# Mutating a minibinder against a bacterial CULT domain

The surface covered by this binder was a patch of strands and loops, rich in aromatic side chains and dotted with charged ones, together with a stretch near the N-terminus. It belonged to a bacterial CULT domain-containing protein.

Target sequence: MDVSACFRESDFPAQGPVLEDMDSSELDESGRSALLCRTCGQPVTHLRDRIAVGGKHVHALFNPSGILFEVGCFGQAPGCRFEGEFTHAFTWFAGYAWRFAMCRRCAAHLGWEYRGADGGFAGLIMAELRESQS

The 66-residue starting minibinder: QSAKEIEREFIEKIMYAQFTNPTIEDVKELIEEAKNVEDEEIREEGLRILEFMLKVLEEKEAAANQ

The predicted pose of the binder on its target:
């Protein structure tokens, strides 16, 4: 799948994707696991912070070579440092401006902070995170 | 290559570069490609994004050489 799918109106509603919280009872059954920076182990967010954007928590993107990239959506990501000014240019989520999200400890690029009319979220590159084991 | 095709390719390259761990050379090449983009807003925003990526990569390389 190429990047043009992210610019088409058919991929996003005219008002932008809706933000929805995950059911907290479901999260309690799996335990409360931190999601860590894969590079350095810094806690970045938690499974309880997952949200749905446009009805999905994880958004799958394919580059022209067919490699899958997955972006997970979270209501907060306190282990990130958000850097730079917001821009609407080149956004994966229509209606949302973005800026870079970096691991606050090791500066690995973990994803983006998104801001739109209905609020904001962190879109994190799932391959750059690992779930803590308890 | 039409102006719109050049612009579209530039946008796509920047969007995918954010996932693919580009080299410093890859990012510098995209910065040079920006010269061929006629739309000023797309060119300027693309360059701002690429220059931030380059800064991050160069800082990582400098730290690794210490």
């Amino acid at each position: 799948m190429d990047v043009s799918a992210c610019f088409r109106e058919s991929d996003f509603p005219a008002q932008g994707p809706v933000l929805e919280d995950m059911d907290s009872s479901e999260l309690d059954e799996s335990g409360r696991s931190a999601l860590l920076c894969r590079t350095c182990g810094q806690p970045v967010t938690h499974l309880r912070d997952r949200i749905a954007v446009g009805g999905k928590h994880v958004h799958a993107l394919f580059n022209p070579s067919g490699i899958l990239f997955e972006v997970g959506c979270f209501g907060q990501a306190p282990g990130c440092r958000f850097e730079g000014e917001f821009t609407h240019a080149f956004t994966w989520f229509a209606g949302y401006a973005w800026r870079f999200a970096m691991c606050r400890r090791c500066a690995a690029h973990l994803g983006w902070e998104y801001r739109g009319a209905d609020g904001g979220f962190a879109g994190l590159i799932m391959a750059e995170l690992r779930e803590s084991q308890s | 290559q039409s102006a719109k095709e050049i612009e579209r390719e530039f946008i796509e390259k920047i969007m995918y570069a954010q996932f693919t761990n580009p080299t410093i050379e890859d990012v510098k090449e995209l910065i040079e490609e920006a010269k061929n983009v006629e739309d000023e807003e797309i060119r300027e925003e693309g360059l701002r994004i690429l220059e931030f990526m380059l800064k991050v990569l160069e800082e990582k390389e400098a730290a690794a050489n210490q």

Binder helix 1 lay against target residues including V3, P64, F90, W92 and W112, while helix 3 met T87, F90, W98 and F100. Every structure here, and every gain, loss or tie, was computed rather than measured. Each candidate was made from the working design, meaning the best one so far, and compared with it.

## I11P/E12L/I14Q/V56M

This candidate came out far behind in the prediction. Binder I11 and I14 had rested on target F90, while E12 and V56 only grazed the target. No reliable pose emerged. Proline may have distorted helix 1, but four simultaneous mutations left the blame unassigned.

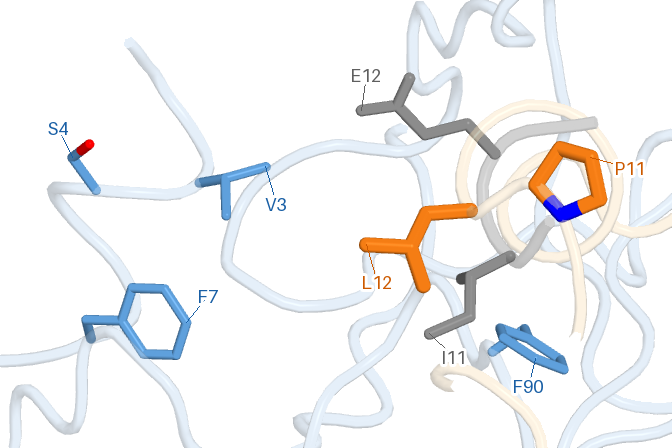
Binder E12L and I11P by target V3, S4, F7 and F90, with old side chains gray, new ones orange and target residues blue. Each close-up shows one of several predicted models, with close polar atoms joined by dashes; the text follows the consensus of the predictions, so the two can differ.

## F52K

F52K also landed far behind. The helix 3 phenylalanine had lain against target E83 and F100, and the lysine version could not be placed with confidence. A flexible, charged chain was probably a poor substitute for the ring, even with a glutamate nearby.

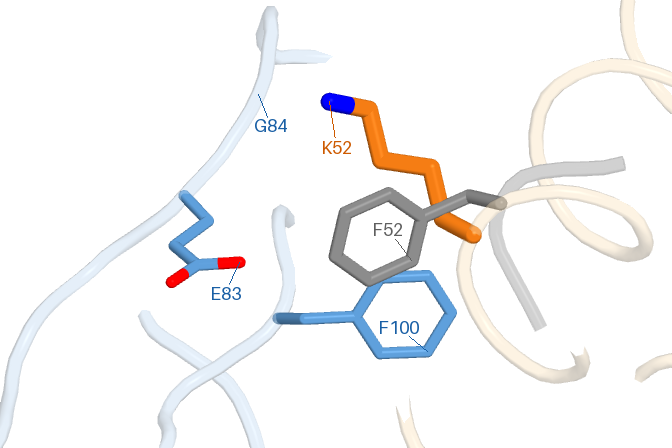
Binder F52K beside target E83, G84 and F100.

## I49A

The prediction put I49A far behind. This helix 3 isoleucine had touched both target F90 and W98, and without it the binding mode became uncertain. Alanine was presumably too short to fill the space against those rings.

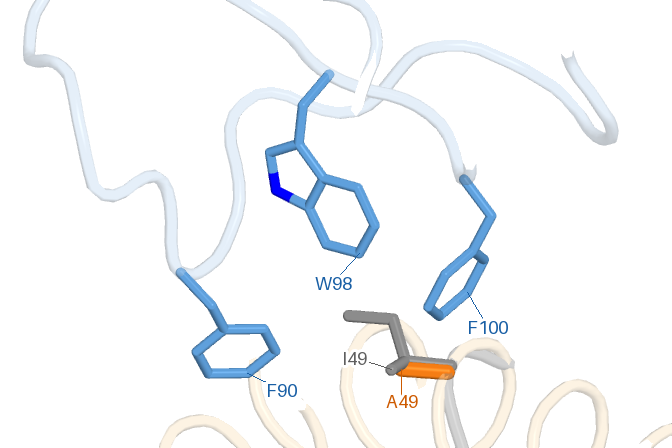
Binder I49A, overlaid on the earlier pose, with target F90, W98 and F100.

## Y16V/I42Y/E45L/G46V

Together these came out far behind, with no dependable pose. Binder Y16 had contacted target V3, F62, N63 and P64. In helix 3, I42 and G46 had faced target F90, and E45 had hydrogen-bonded to target T87. Lost contacts and crowding were both plausible causes.

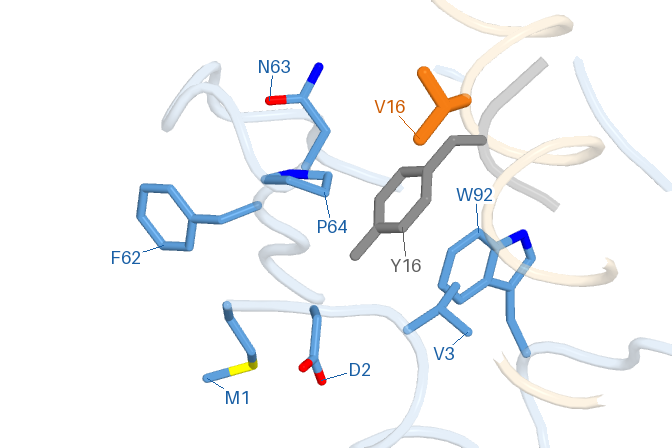
Binder Y16V, overlaid on the earlier pose, with target V3, F62, N63, P64 and W92.

## E45Q/R48K/I49V/K60M

This mostly conservative helix 3 set fell behind, and its placement was unreliable. It altered the binder's hydrogen-bond partner for target T87 and shortened its side chain against target F90 and W98. Binder R48 and K60 had been peripheral, but could not be cleared of blame.

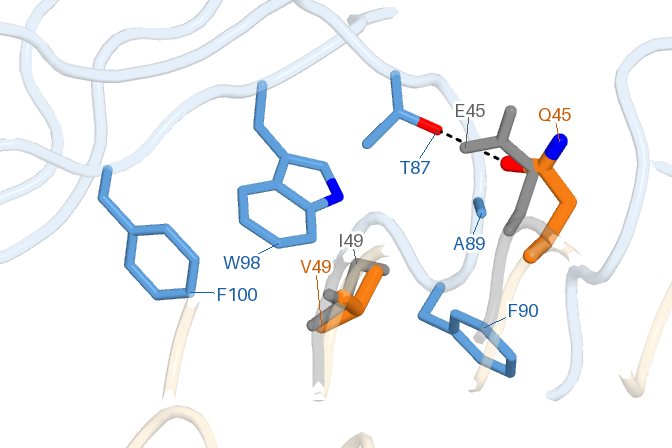
Binder E45Q and I49V with target T87, A89, F90, W98 and F100.

## Y16M/Q18M/F52V/V56R

These four mutations came out behind in the prediction. They removed two interface rings and the amide with which binder Q18 had hydrogen-bonded to target W112, and introduced a charge near target M102. No trustworthy complex was available to show which mattered.

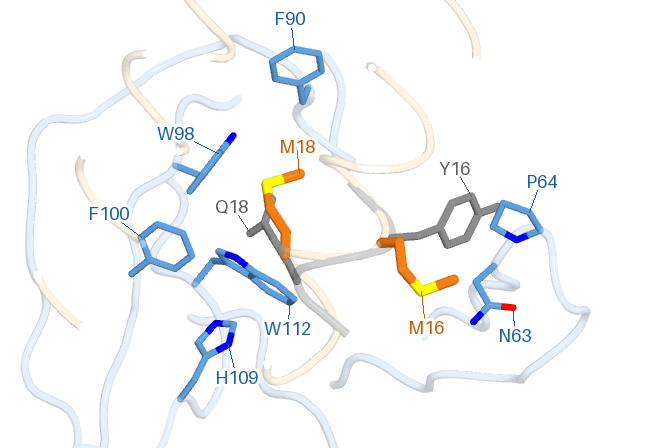
Binder Y16M and Q18M with target N63, P64, F100 and W112.

## R48E

R48E finished behind the working design. The helix 3 arginine had only brushed target E85, F86 and T87, so direct contacts hardly explained why the pose became uncertain. Repulsion between the new glutamate and target E85 was one possibility.

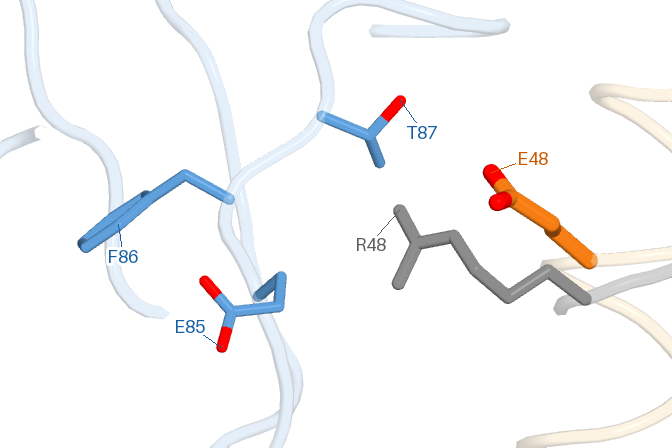
Binder R48E near target E85, F86 and T87.

## F52R

With F52R, the candidate came out far behind. Like lysine, arginine gave no convincing pose in place of the ring that had met target E83 and F100. Both results suggested that hydrophobic packing mattered more here than a possible salt bridge.

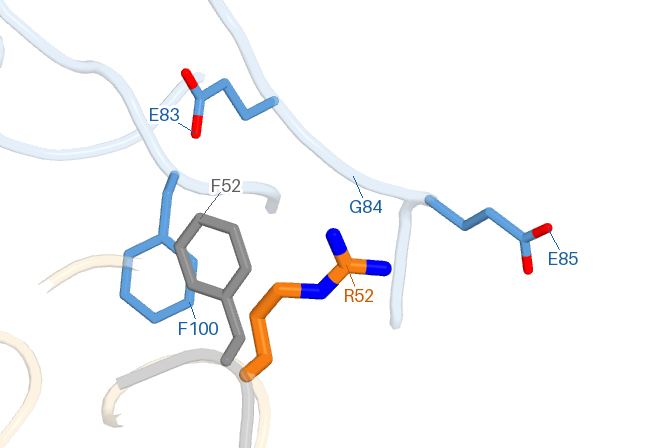
Binder F52R beside target E83, G84, E85 and F100.

## Y16W

Y16W came out far ahead in the prediction. The helix 1 tyrosine had contacted target V3, F62, N63 and P64 and hydrogen-bonded to the F62 backbone. Tryptophan gave up that bond and V3, kept the other packing, and reached target L61, F69 and W92.

The larger ring probably filled this hydrophobic site more completely, outweighing both the lost bond and a new like-charge approach between binder K4 and target R8. This candidate became the working design, so W16 was carried forward.

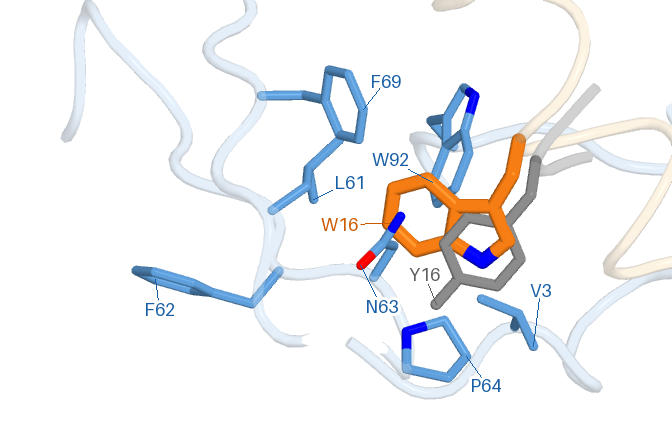
Binder Y16W among target V3, L61, F62, N63, P64, F69 and W92.

## I11L

I11L fell far behind the new working design. Binder I11 had nestled against target F7 and F90, whereas leucine left the pose unresolved. The two side chains are equal in size and similarly hydrophobic, so the position of the branch may have mattered.

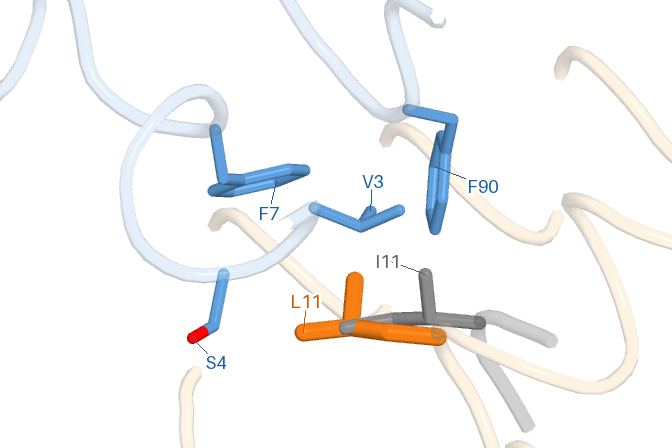
Binder I11L with target V3, S4, F7 and F90.

## Q18M

On its own, Q18M came out behind. Methionine preserved this helix 1 position's packing against target F100 and W112 and its backbone hydrogen bond to target H109. It even reached target W98, while binder M15 gained a backbone hydrogen bond to target W92. However, the glutamine's hydrogen bond to target W112 disappeared, and it was apparently worth more than those additions.

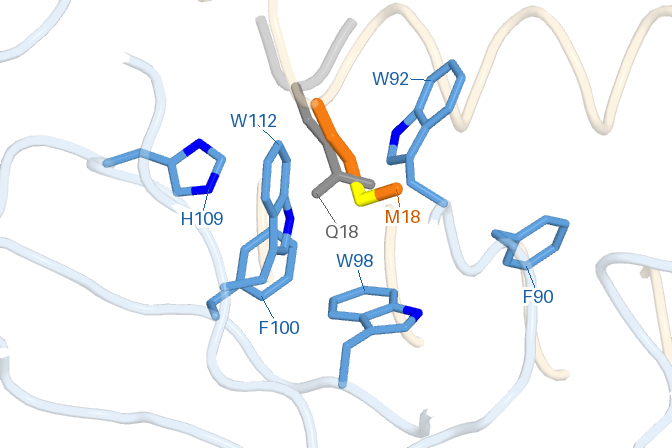
Binder Q18M among target W92, W98, F100, H109 and W112.

## D39N

D39N came out about level and was not kept. The binder's loop aspartate had formed a salt bridge with target R8, whereas asparagine made no lasting contact. The like-charge approach of binder K4 to that arginine also vanished, so either the effects offset each other or the bridge contributed little.

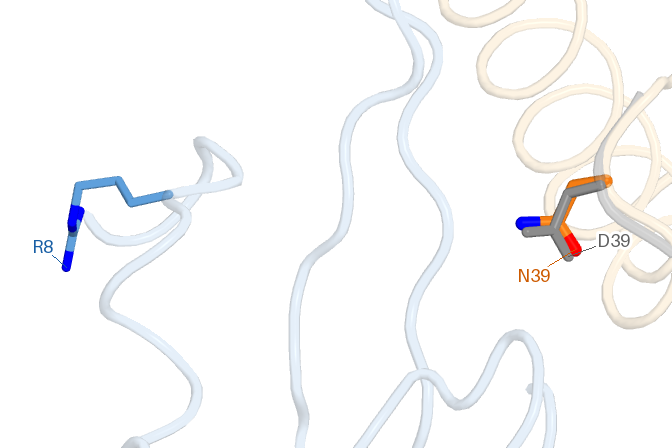
Binder D39N and target R8.

## F19R

The prediction left F19R far behind. Binder F19, in helix 1, had occupied a pocket lined by target L61, F69, V71, W92, W112 and I125. Arginine yielded no credible pose, most likely because burying a charge among nonpolar side chains is costly.

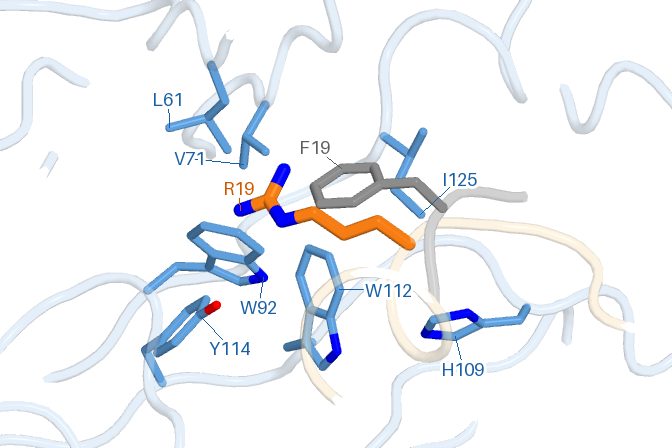
Binder F19R, overlaid on the earlier pose, with target L61, V71, W92, W112 and I125.

## G46D

G46D ended up far behind, without a well-defined complex. The helix 3 glycine had made only glancing contact with target F90. Its value may have been the room it left for that ring, which aspartate would fill with bulk and charge.

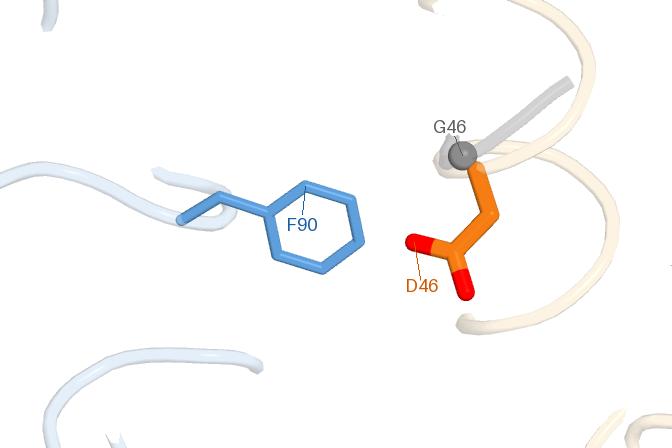
Binder G46D, overlaid on the earlier pose, with target F90.

## Q18N/F19K/D39F/K60I

This combination came out far behind and could not be positioned reliably. It shortened the binder's amide facing target W112, removed the acid paired with target R8, changed a peripheral lysine and swapped the pocket-filling F19 for a charge. F19K was a natural suspect after F19R, but was not isolated.

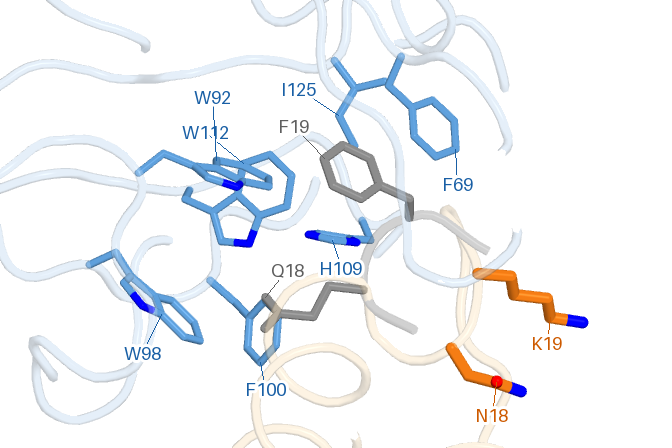
Binder F19K and Q18N with target F69, W92, F100, H109, W112 and I125.

## I11P

I11P alone trailed far behind in the prediction. Proline still touched target F90 but no longer reached F7. Farther along helix 1, binder W16 lost target F69 and binder Q18 lost target F100. Proline cannot donate a helical backbone hydrogen bond, so a disturbed helix could have spread the damage.

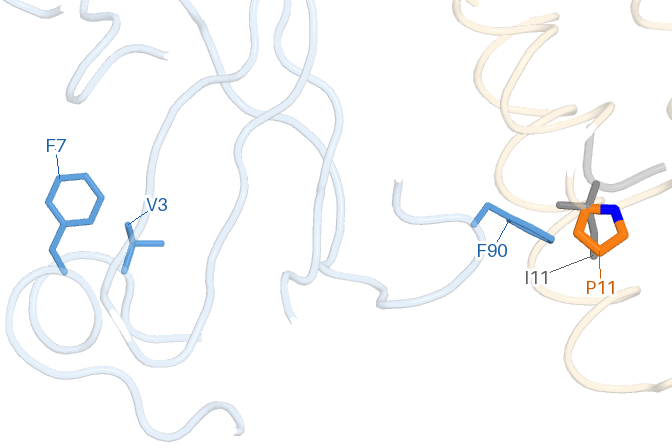
Binder I11P with target V3, F7 and F90.

## E12R/E41N/E45N/R48L

These mutations put the candidate far behind, with its pose in doubt. Binder E12 had leaned on target V3, binder E41 had hydrogen-bonded to the backbone of target E9 despite their like charges, and binder E45 had engaged target T87 and A89, with R48 at the margin. Losing those contacts or shifting the binder's charge could have been responsible.

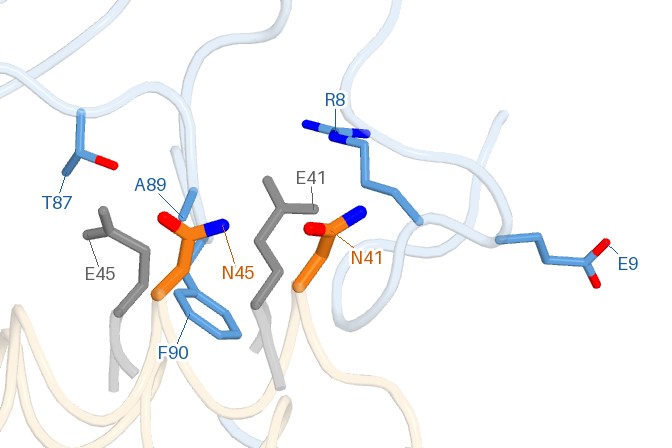
Binder E45N and E41N with target R8, E9, T87, A89 and F90.

## G46S

G46S came out far behind. Serine pressed against target F90 more than glycine had, and binder E41 picked up target F7. Yet binder I11 lost F7, and binder Q18 lost both target F100 and its backbone hydrogen bond to target H109. Even a small side chain here seemed to nudge helix 1 out of place.

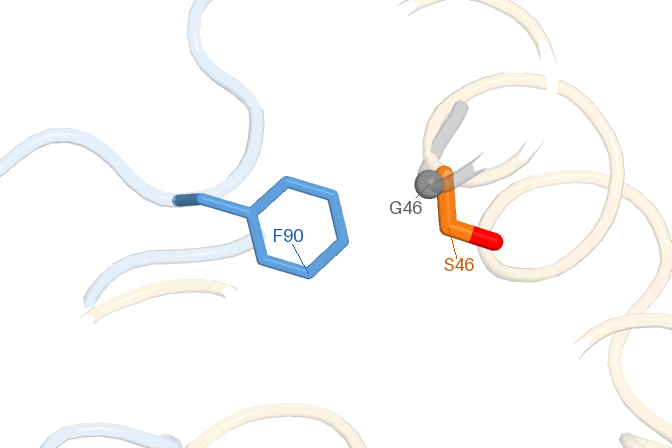
Binder G46S beside target F90.

## E12A/I14F/V56F/K60R

This set came out ahead in the prediction and was kept. In binder helix 1, A12 retained only a light touch on target V3, while F14 took over the isoleucine's contact with target F90. In helix 3, F56 kept target M102 and added A107, and R60 hydrogen-bonded to the A107 backbone, where lysine had merely skimmed the loop.

Elsewhere, binder F10 gained target F90, binder Q18 lost target F100, and binder K4 no longer approached target R8. Broader coverage plausibly helped, although no single mutation could be credited.

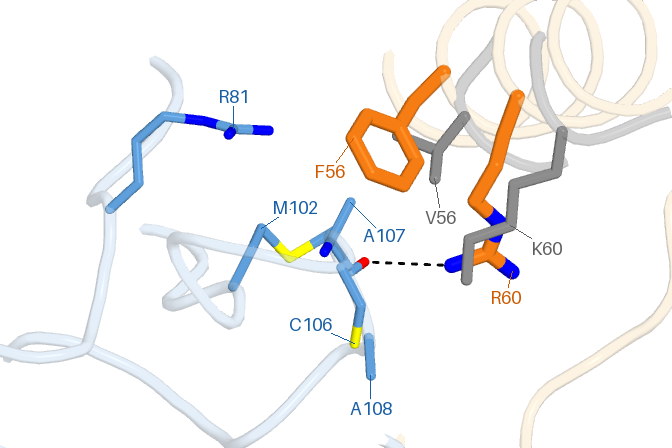
Binder K60R and V56F with target R81, M102, C106, A107 and A108.

## E12A/I14F/Y16W/V56F/K60R and the target's preferences

The best design overall carried these five mutations and came out far ahead of the start, with a confidently predicted interface.

Final sequence: QSAKEIEREFIAKFMWAQFTNPTIEDVKELIEEAKNVEDEEIREEGLRILEFMLKFLEEREAAANQ

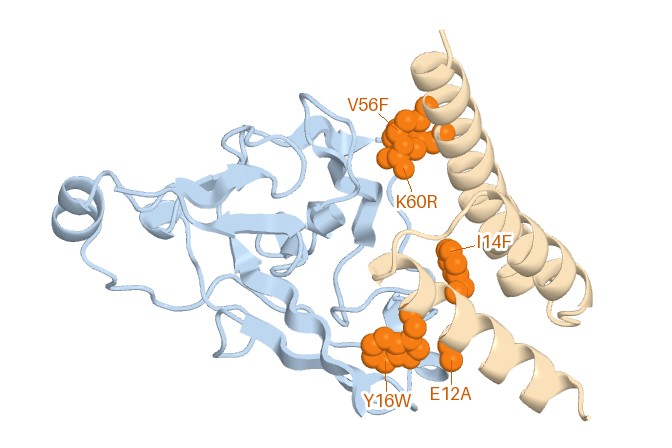
The whole final complex, with the target pale blue, the binder pale orange and side chains that differ from the start as orange spheres.

The predictions favored aromatic anchors on the binder: W16 and F19 in the hydrophobic site around target L61, F69 and W92, and F52 against target F100. Around target F90 they favored a closely fitted nonpolar cradle, with isoleucine at binder positions 11 and 49 and glycine leaving room at 46.

Among the binder's polar residues, Q18 was preferred to methionine, probably for its hydrogen bond to target W112, while the D39 salt bridge looked dispensable. Keeping E45 for target T87 had support only from combined mutations, as did adopting A12, F14, F56 and R60.

The predictions argued against positive charges at binder positions 19 and 52, leucine or proline at 11, alanine at 49, glutamate at 48 and even a small side chain at 46. Overall, they favored rings where the target offered hydrophobic space, provided the close fit around its F90 was preserved.